Client: The target is an Hpt domain-containing protein from an unclassified Colwellia.

Target sequence: MEELIDQSIIKQMTTDLGQETCFRLVQLFIDEMTDLHSKLNSAFNSENTNAIGDITHIIKNSAALYGAMQLSDKATEINNRLTIFNQPLVSSDNIILSLMANTLLQYNDKYN

Starting nanobody, numbered sequentially: EVQLVESGGGLVQAGGSLRLSCVASGITISGSFMAWYRQPPGNERDWVATILDDTTSYADSVKGRFTVSRDNAKNTLYLQMNSLEPEDTATYYCWDRKNNIWGQGTLVTVSS

The two are predicted to dock like this:
Amino acid sequence: MEELIDQSIIKQMTTDLGQETCFRLVQLFIDEMTDLHSKLNSAFNSENTNAIGDITHIIKNSAALYGAMQLSDKATEINNRLTIFNQPLVSSDNIILSLMANTLLQYNDKYN
Amino acid sequence: EVQLVESGGGLVQAGGSLRLSCVASGITISGSFMAWYRQPPGNERDWVATILDDTTSYADSVKGRFTVSRDNAKNTLYLQMNSLEPEDTATYYCWDRKNNIWGQGTLVTVSS
């Protein structure tokens, strides 16, 4: 399995804020993204492109902040297609759900 | 009130198998971010396995021997433990990330 976390970003957060604060922020990130995973799954099931656009916008920014660059890149691709290029969902867009789950499990394993 | 109740622990000889159950009440666990941990006698709690939706992850020490699964109809999380070794002796706990709730634990003793 490919590494899904740029750990240098987490190390820099630890240096800047201290271990206790960084740990707490990573836990909040996992919790927020887990909630978004559930909402995104529902939005795909209902083909709600407005919701998918809103959720991927949040994912792209939050994932980048915490070093989940593959997840951020995939969310950006989907968000741009839906909101900037006004193009429909494609079947491979569902891959973001498994990428998101795998990413979150790596954060839980490494920083919980 | 949200509760998690583990069961299925006991005494087993090395090489044997056990299936642990974690029955949830007060919440529906379908799709939830949940995990199994274990605490060997006199030691700190160790991560064993995690599930989010259909995605699973395992500690290296249990890969290929343990399987986490979920039965939505019974609102129950399972841990199938095969090829047990004395080092697997521990109290096993299930954990629900969203509510930060632990069960009371179930003791597994693996004899040589």

Consultant: All structures and binding effects here come from prediction rather than measurement.

Client: The binder's CDR2 takes T50I and T56Y. T50 rests against target L105, while T56 has no steady partner. How should this variant rank against the start?

Consultant: Far above it, by prediction, so both swaps enter the running best. I50 reaches target A101, N102 and L105, and binder Y37 gains a hydrogen bond to target D109. Isoleucine plausibly suits this largely nonpolar patch. Y56 makes no steady contact, but the credit cannot be divided.

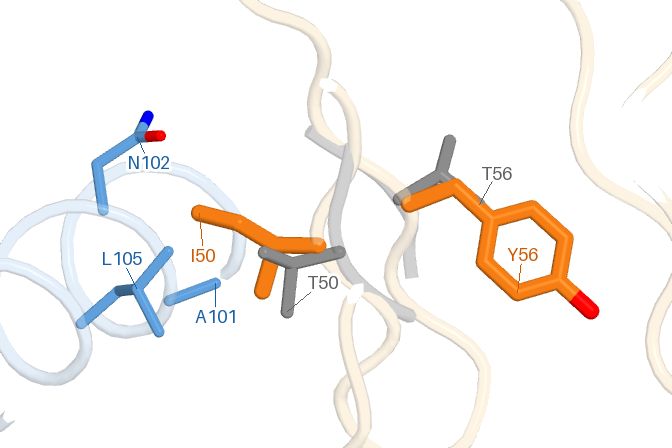
T50I and T56Y by target A101, N102 and L105, with old side chains gray, new ones orange and target residues blue. Only one of the repeated predictions is pictured each time, with dashes for its possible hydrogen bonds; the description keeps to bonds found in a majority of the models.

Client: Can I order Y56M, replacing that unpartnered tyrosine, without worrying about losing binding?

Consultant: No, predicted binding drops. M56 only grazes target S98, and binder W95 loses target L105. Tyrosine may help indirectly, though the contacts don't show how.

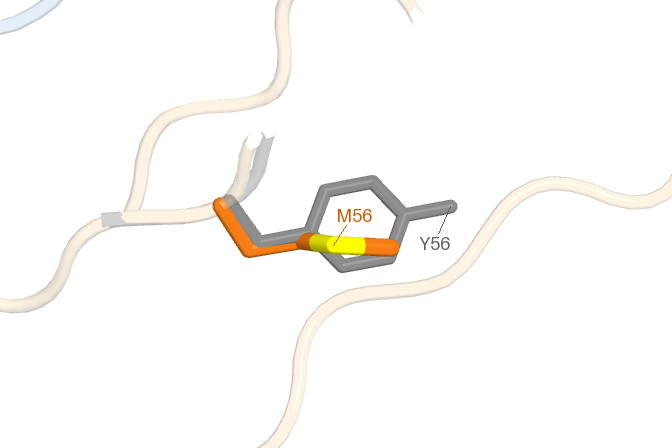
Y56M, with no target residue near enough to draw.

Client: Binder L52 lies against target H37 and A101. Is L52D with Y56D likely to be harmful?

Consultant: Yes, it is predicted to be very harmful. The binder docks differently, with D52 hydrogen-bonding to target S38 and the D56 backbone to target N41. Losing leucine's greasy contact could be responsible, but neither swap is isolated.

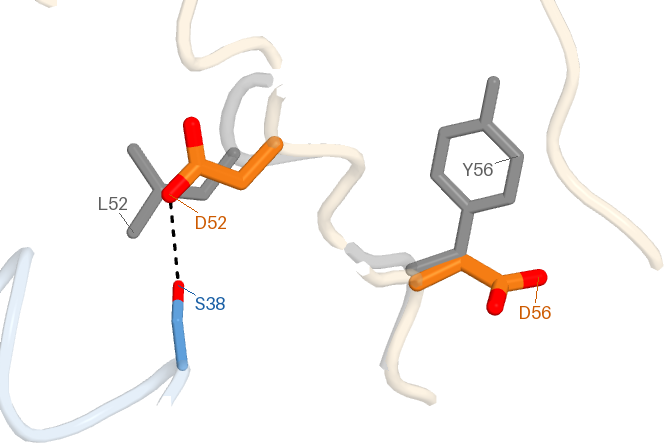
L52D and Y56D with target S38, the old binder overlaid on the new pose.

Client: Binder F33, in CDR1, touches target L104 and L105. Can F33L, together with L52F beside target H37 and A101, be regarded as beneficial?

Consultant: No, it is computed to be strongly detrimental, and no reliable pose emerges. Both side chains remain hydrophobic, so shape probably matters at one or both sites.

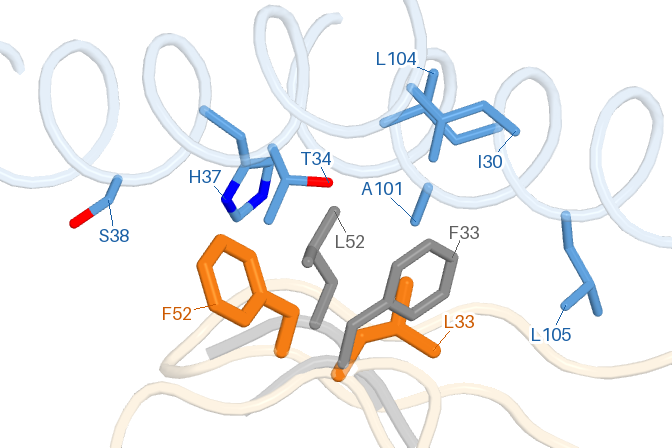
F33L and L52F overlaid on the earlier pose, near target I30, T34, H37, A101, L104 and L105.

Client: Binder R97, in CDR3, hydrogen-bonds to target Q27 and N108, leans on I30 and forms a salt bridge with D31. Does R97H favour binding or disfavour it?

Consultant: The prediction heavily disfavours it and leaves the placement uncertain. Histidine, shorter and mostly uncharged, presumably cannot span that network.

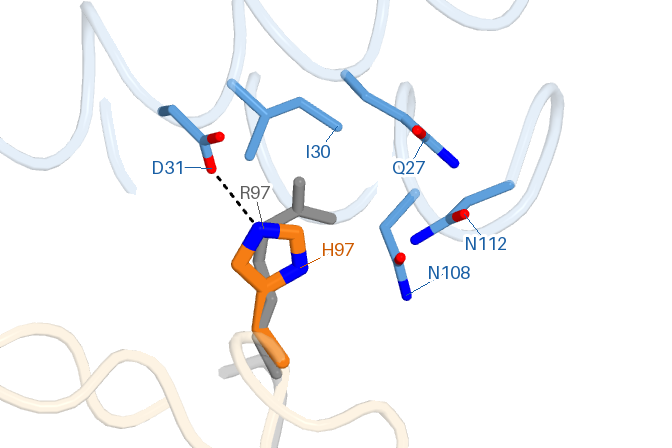
R97H among target Q27, I30, D31, N108 and N112.

Client: Binder T55 hydrogen-bonds to target H37 and nestles against L97 and S98. Might T55N bind more poorly?

Consultant: Yes, much poorer binding is expected. N55 still touches target H37, but the hydrogen bond and the other contacts go. Threonine's compact pairing of hydroxyl and methyl seems to suit this partly polar spot.

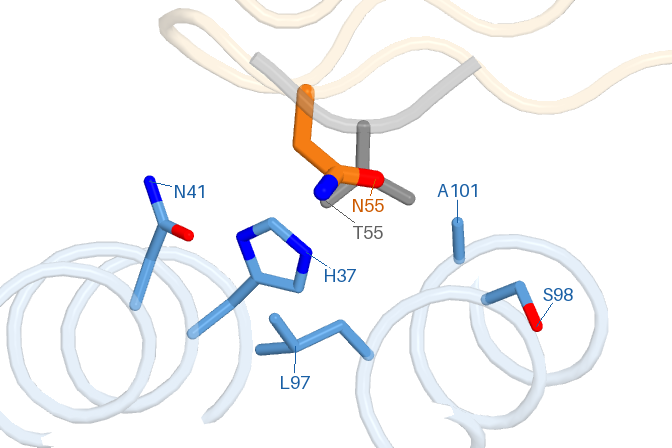
T55N near target H37, N41, L97, S98 and A101.

Client: F33Y adds a hydroxyl to the ring touching target L104 and L105. Where should it rank?

Consultant: Far below the running best in the predictions, without a trustworthy pose. The hydroxyl may lack room or a partner among those leucines.

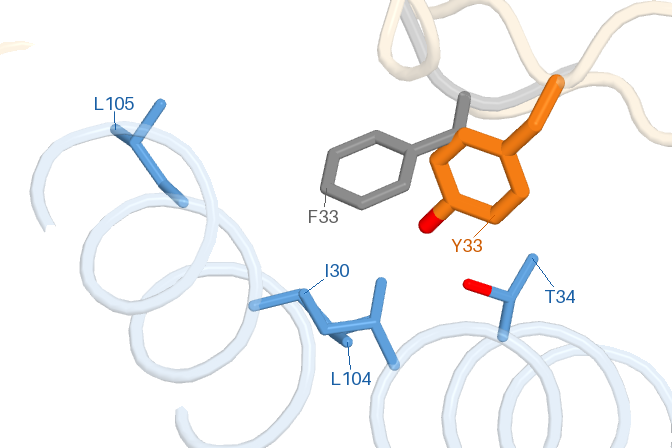
F33Y beside target I30, T34, L104 and L105.

Client: Can I safely order L52Q, changing the leucine against target H37 and A101?

Consultant: No, binding is expected to fall sharply, and the docking becomes uncertain. A polar amide is probably costly to bury there.

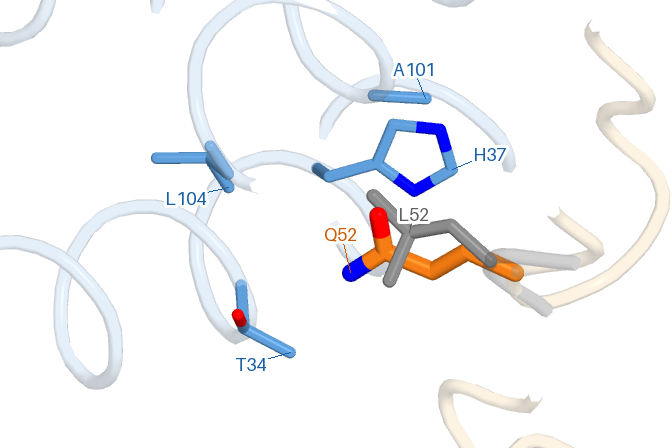
L52Q overlaid on the earlier pose, near target T34, H37, A101 and L104.

Client: Binder D53 only brushes target H37, S38 and N41. Is D53T likely to hurt?

Consultant: Yes, severely, the model suggests. T53 hydrogen-bonds to target H37 and meets S38, but binder Y37, T55 and W95 lose packing against target D109, L97 and L105, respectively. A branched residue here may unsettle the wider fit.

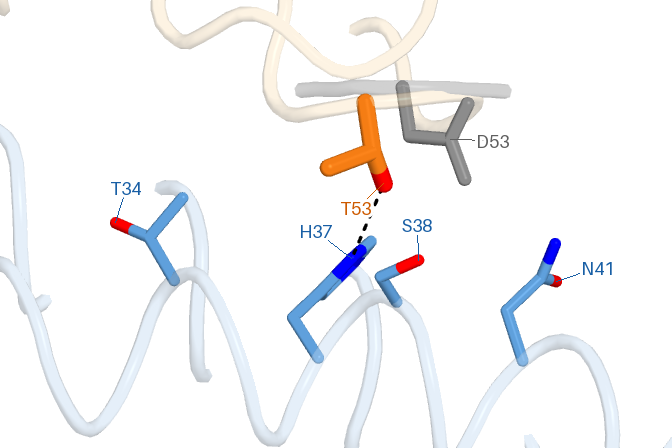
D53T near target T34, H37, S38 and N41.

Client: Binder I50 covers target A101, N102 and L105. Is I50T beneficial when paired with D53A at that lightly touching aspartate?

Consultant: No, the pair is predicted to be detrimental. The pose shifts, T50 keeps only target L105, and A53 skims target H37. Binder Y37 also loses target D109. This fits a role for isoleucine, although alanine may contribute to the loss.

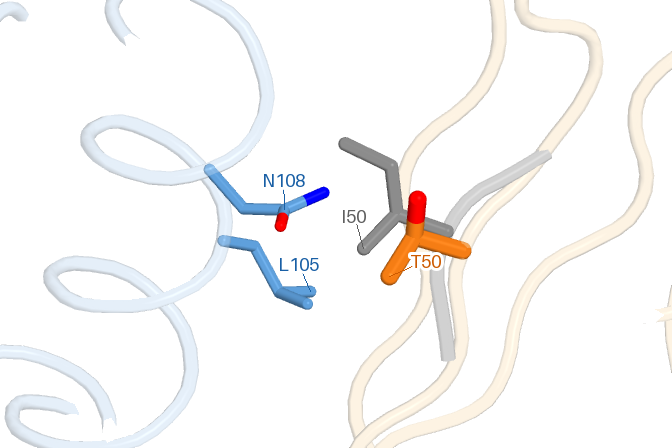
I50T with target L105 and N108, the old binder overlaid on the new pose.

Client: Does L52M, again at the leucine by target H37 and A101, favour binding?

Consultant: It does in the model, and it joins the running best. M52 keeps both neighbours and adds target L104, while binder F33 gains target I30. A flexible, unbranched nonpolar chain apparently reaches further in.

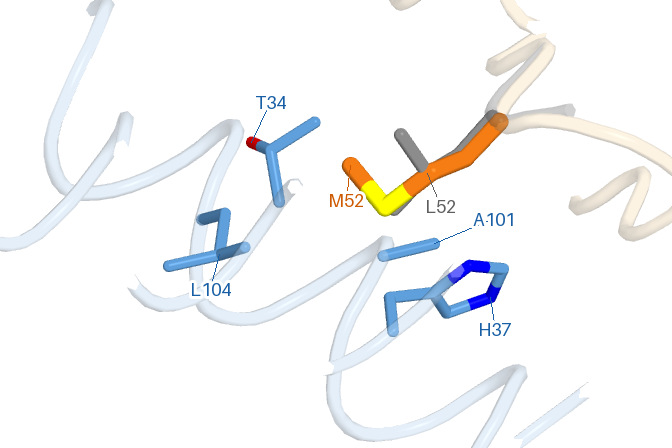
L52M among target T34, H37, A101 and L104.

Client: Binder S57 hydrogen-bonds to target N102. Might S57L weaken binding?

Consultant: Yes, weaker binding is expected. L57 touches target A101 and N102 but cannot make that bond, and binder F33 loses target I30 and L105. The extra bulk may displace the binder.

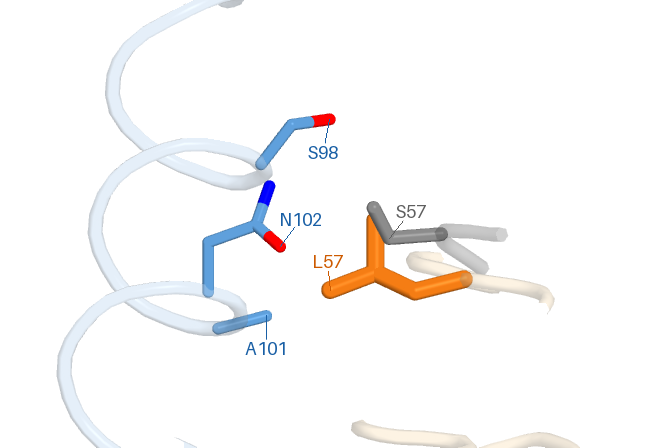
S57L near target S98, A101 and N102.

Client: Binder M52 now contacts target H37, A101 and L104. How should M52Y rank?

Consultant: Its predicted place is far below the running best. The binder adopts another pose, with Y52 against target S38. The rigid ring probably cannot fit methionine's space.

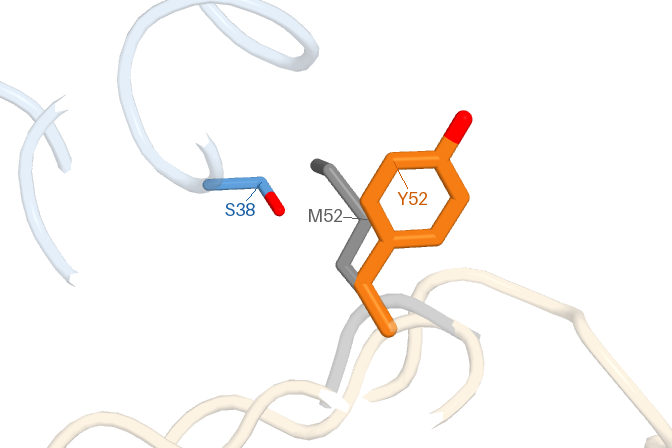
M52Y with target S38, the old binder overlaid on the new pose.

Client: Binder F33 now spans target I30, T34, L104 and L105. Can I order F33V without risking binding?

Consultant: No, a steep drop is predicted, with no dependable pose. Valine is likely too short to bridge those residues.

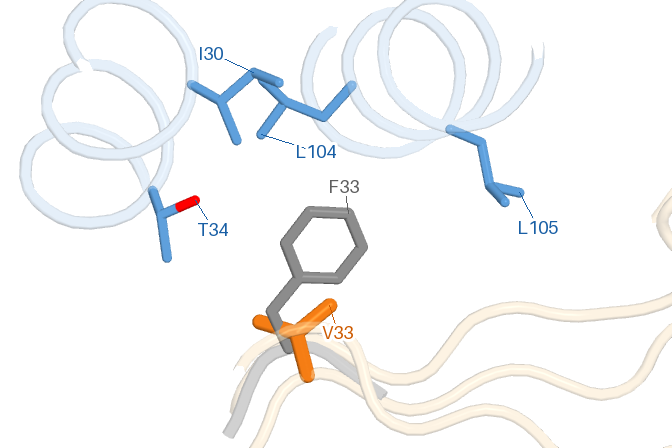
F33V beside target I30, T34, L104 and L105.

Client: Would I50M be harmful, given isoleucine's hold on target A101, N102 and L105?

Consultant: Yes, the computed harm is large. M50 retains only target A101. This site seems to prefer isoleucine's compact, branched shape over length.

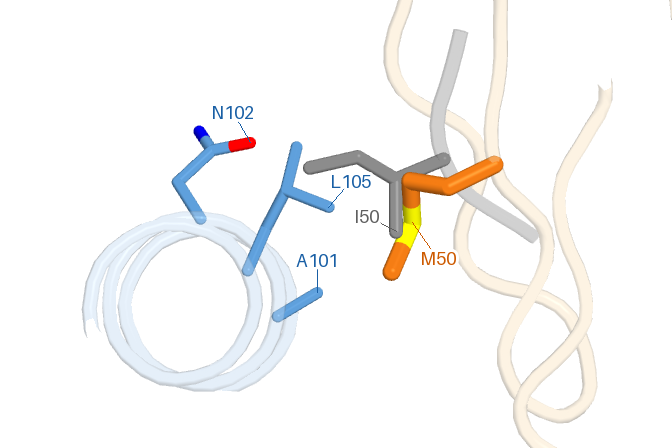
I50M near target A101, N102 and L105.

Client: Can I50L at that same patch be beneficial alongside S57E, which replaces the serine bonded to target N102?

Consultant: No, together they are modelled as detrimental. E57 hydrogen-bonds to target S98 and N102, yet L50 loses target N102 and binder M52 loses target L104. The added polar contact may not repay the looser packing, but either swap could be responsible.

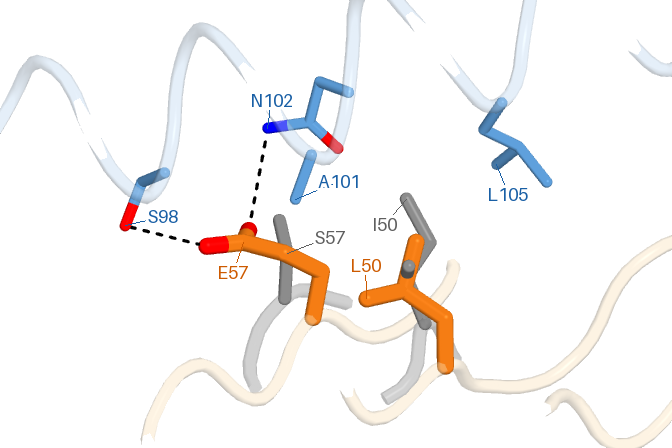
I50L and S57E near target S98, A101, N102 and L105.

Client: Binder W95, in CDR3, lies over target L105 and N108. Does W95Q help or hinder?

Consultant: It greatly hinders predicted binding, and no convincing complex forms. Glutamine presumably cannot replace the broad ring covering that leucine.

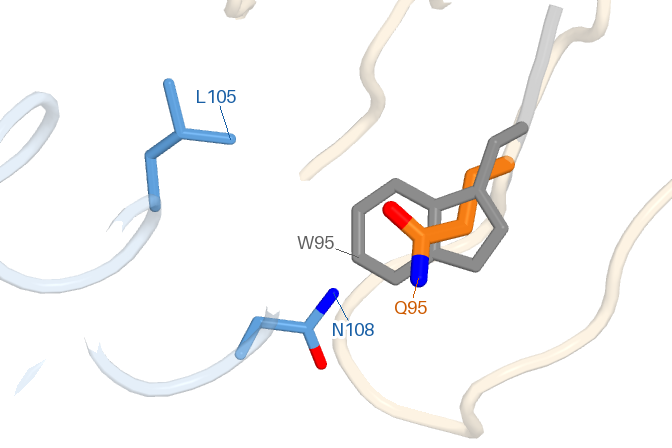
W95Q beside target L105 and N108.

Client: D53G removes the side chain that brushes target H37, S38 and N41. Might it bind more poorly?

Consultant: No, it is expected to bind better and becomes the running best. G53 has no steady contact, but binder D54 gains a hydrogen bond to target N41. Glycine may let the loop settle. That bond also appears in poorer variants, so it is not the whole explanation.

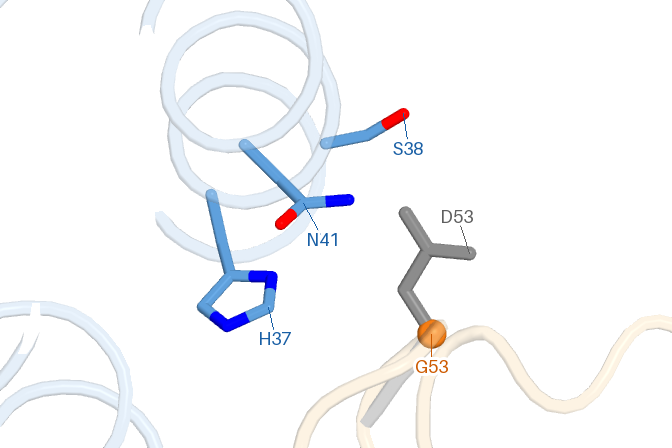
D53G near target H37, S38 and N41.

Client: Binder R97 still engages target Q27, I30, D31 and N108. Where should R97L rank?

Consultant: Far below the running best, by prediction, and with no credible pose. Leucine offers neither charge nor side-chain hydrogen bonds, which likely explains the loss.

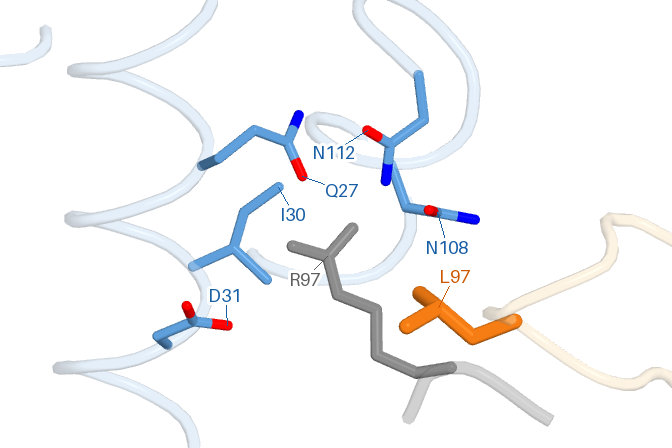
R97L among target Q27, I30, D31, N108 and N112.

Client: Which design comes out best overall?

Consultant: The one carrying T50I, L52M, D53G and T56Y. It is predicted to bind far better than the start, with a confidently modelled interface.

Its sequence is: EVQLVESGGGLVQAGGSLRLSCVASGITISGSFMAWYRQPPGNERDWVAIIMGDTYSYADSVKGRFTVSRDNAKNTLYLQMNSLEPEDTATYYCWDRKNNIWGQGTLVTVSS

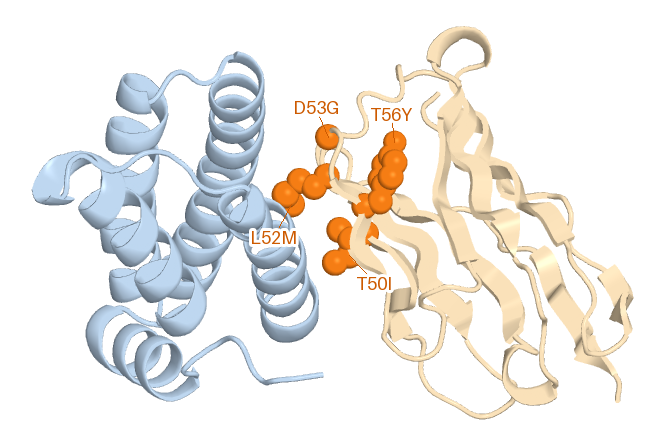
The final complex, target pale blue and binder pale orange, with side chains changed from the start as orange spheres.

Client: What does this target want from a binder?

Consultant: The predictions favour closely fitted nonpolar side chains over the target's helical surface at A101, L104 and L105. On the binder, that means phenylalanine at 33, branched isoleucine at 50, flexible methionine at 52 and broad tryptophan at 95.

Around that core, they favour binder R97 reaching target Q27, D31 and N108, with small hydroxyl residues at binder 55 and 57 bonding to target H37 and N102. Binder Y37 and D54 also bond to target D109 and N41, though neither is varied. Glycine is preferred at binder 53, and tyrosine over methionine at 56 despite its lack of steady contact.

They argue against replacing binder R97 or W95, shrinking F33 or giving it a hydroxyl, and putting polar or aromatic residues at 52, threonine at 53 or bulk at 57. A new hydrogen bond is no guarantee of better predicted binding when packing is lost elsewhere.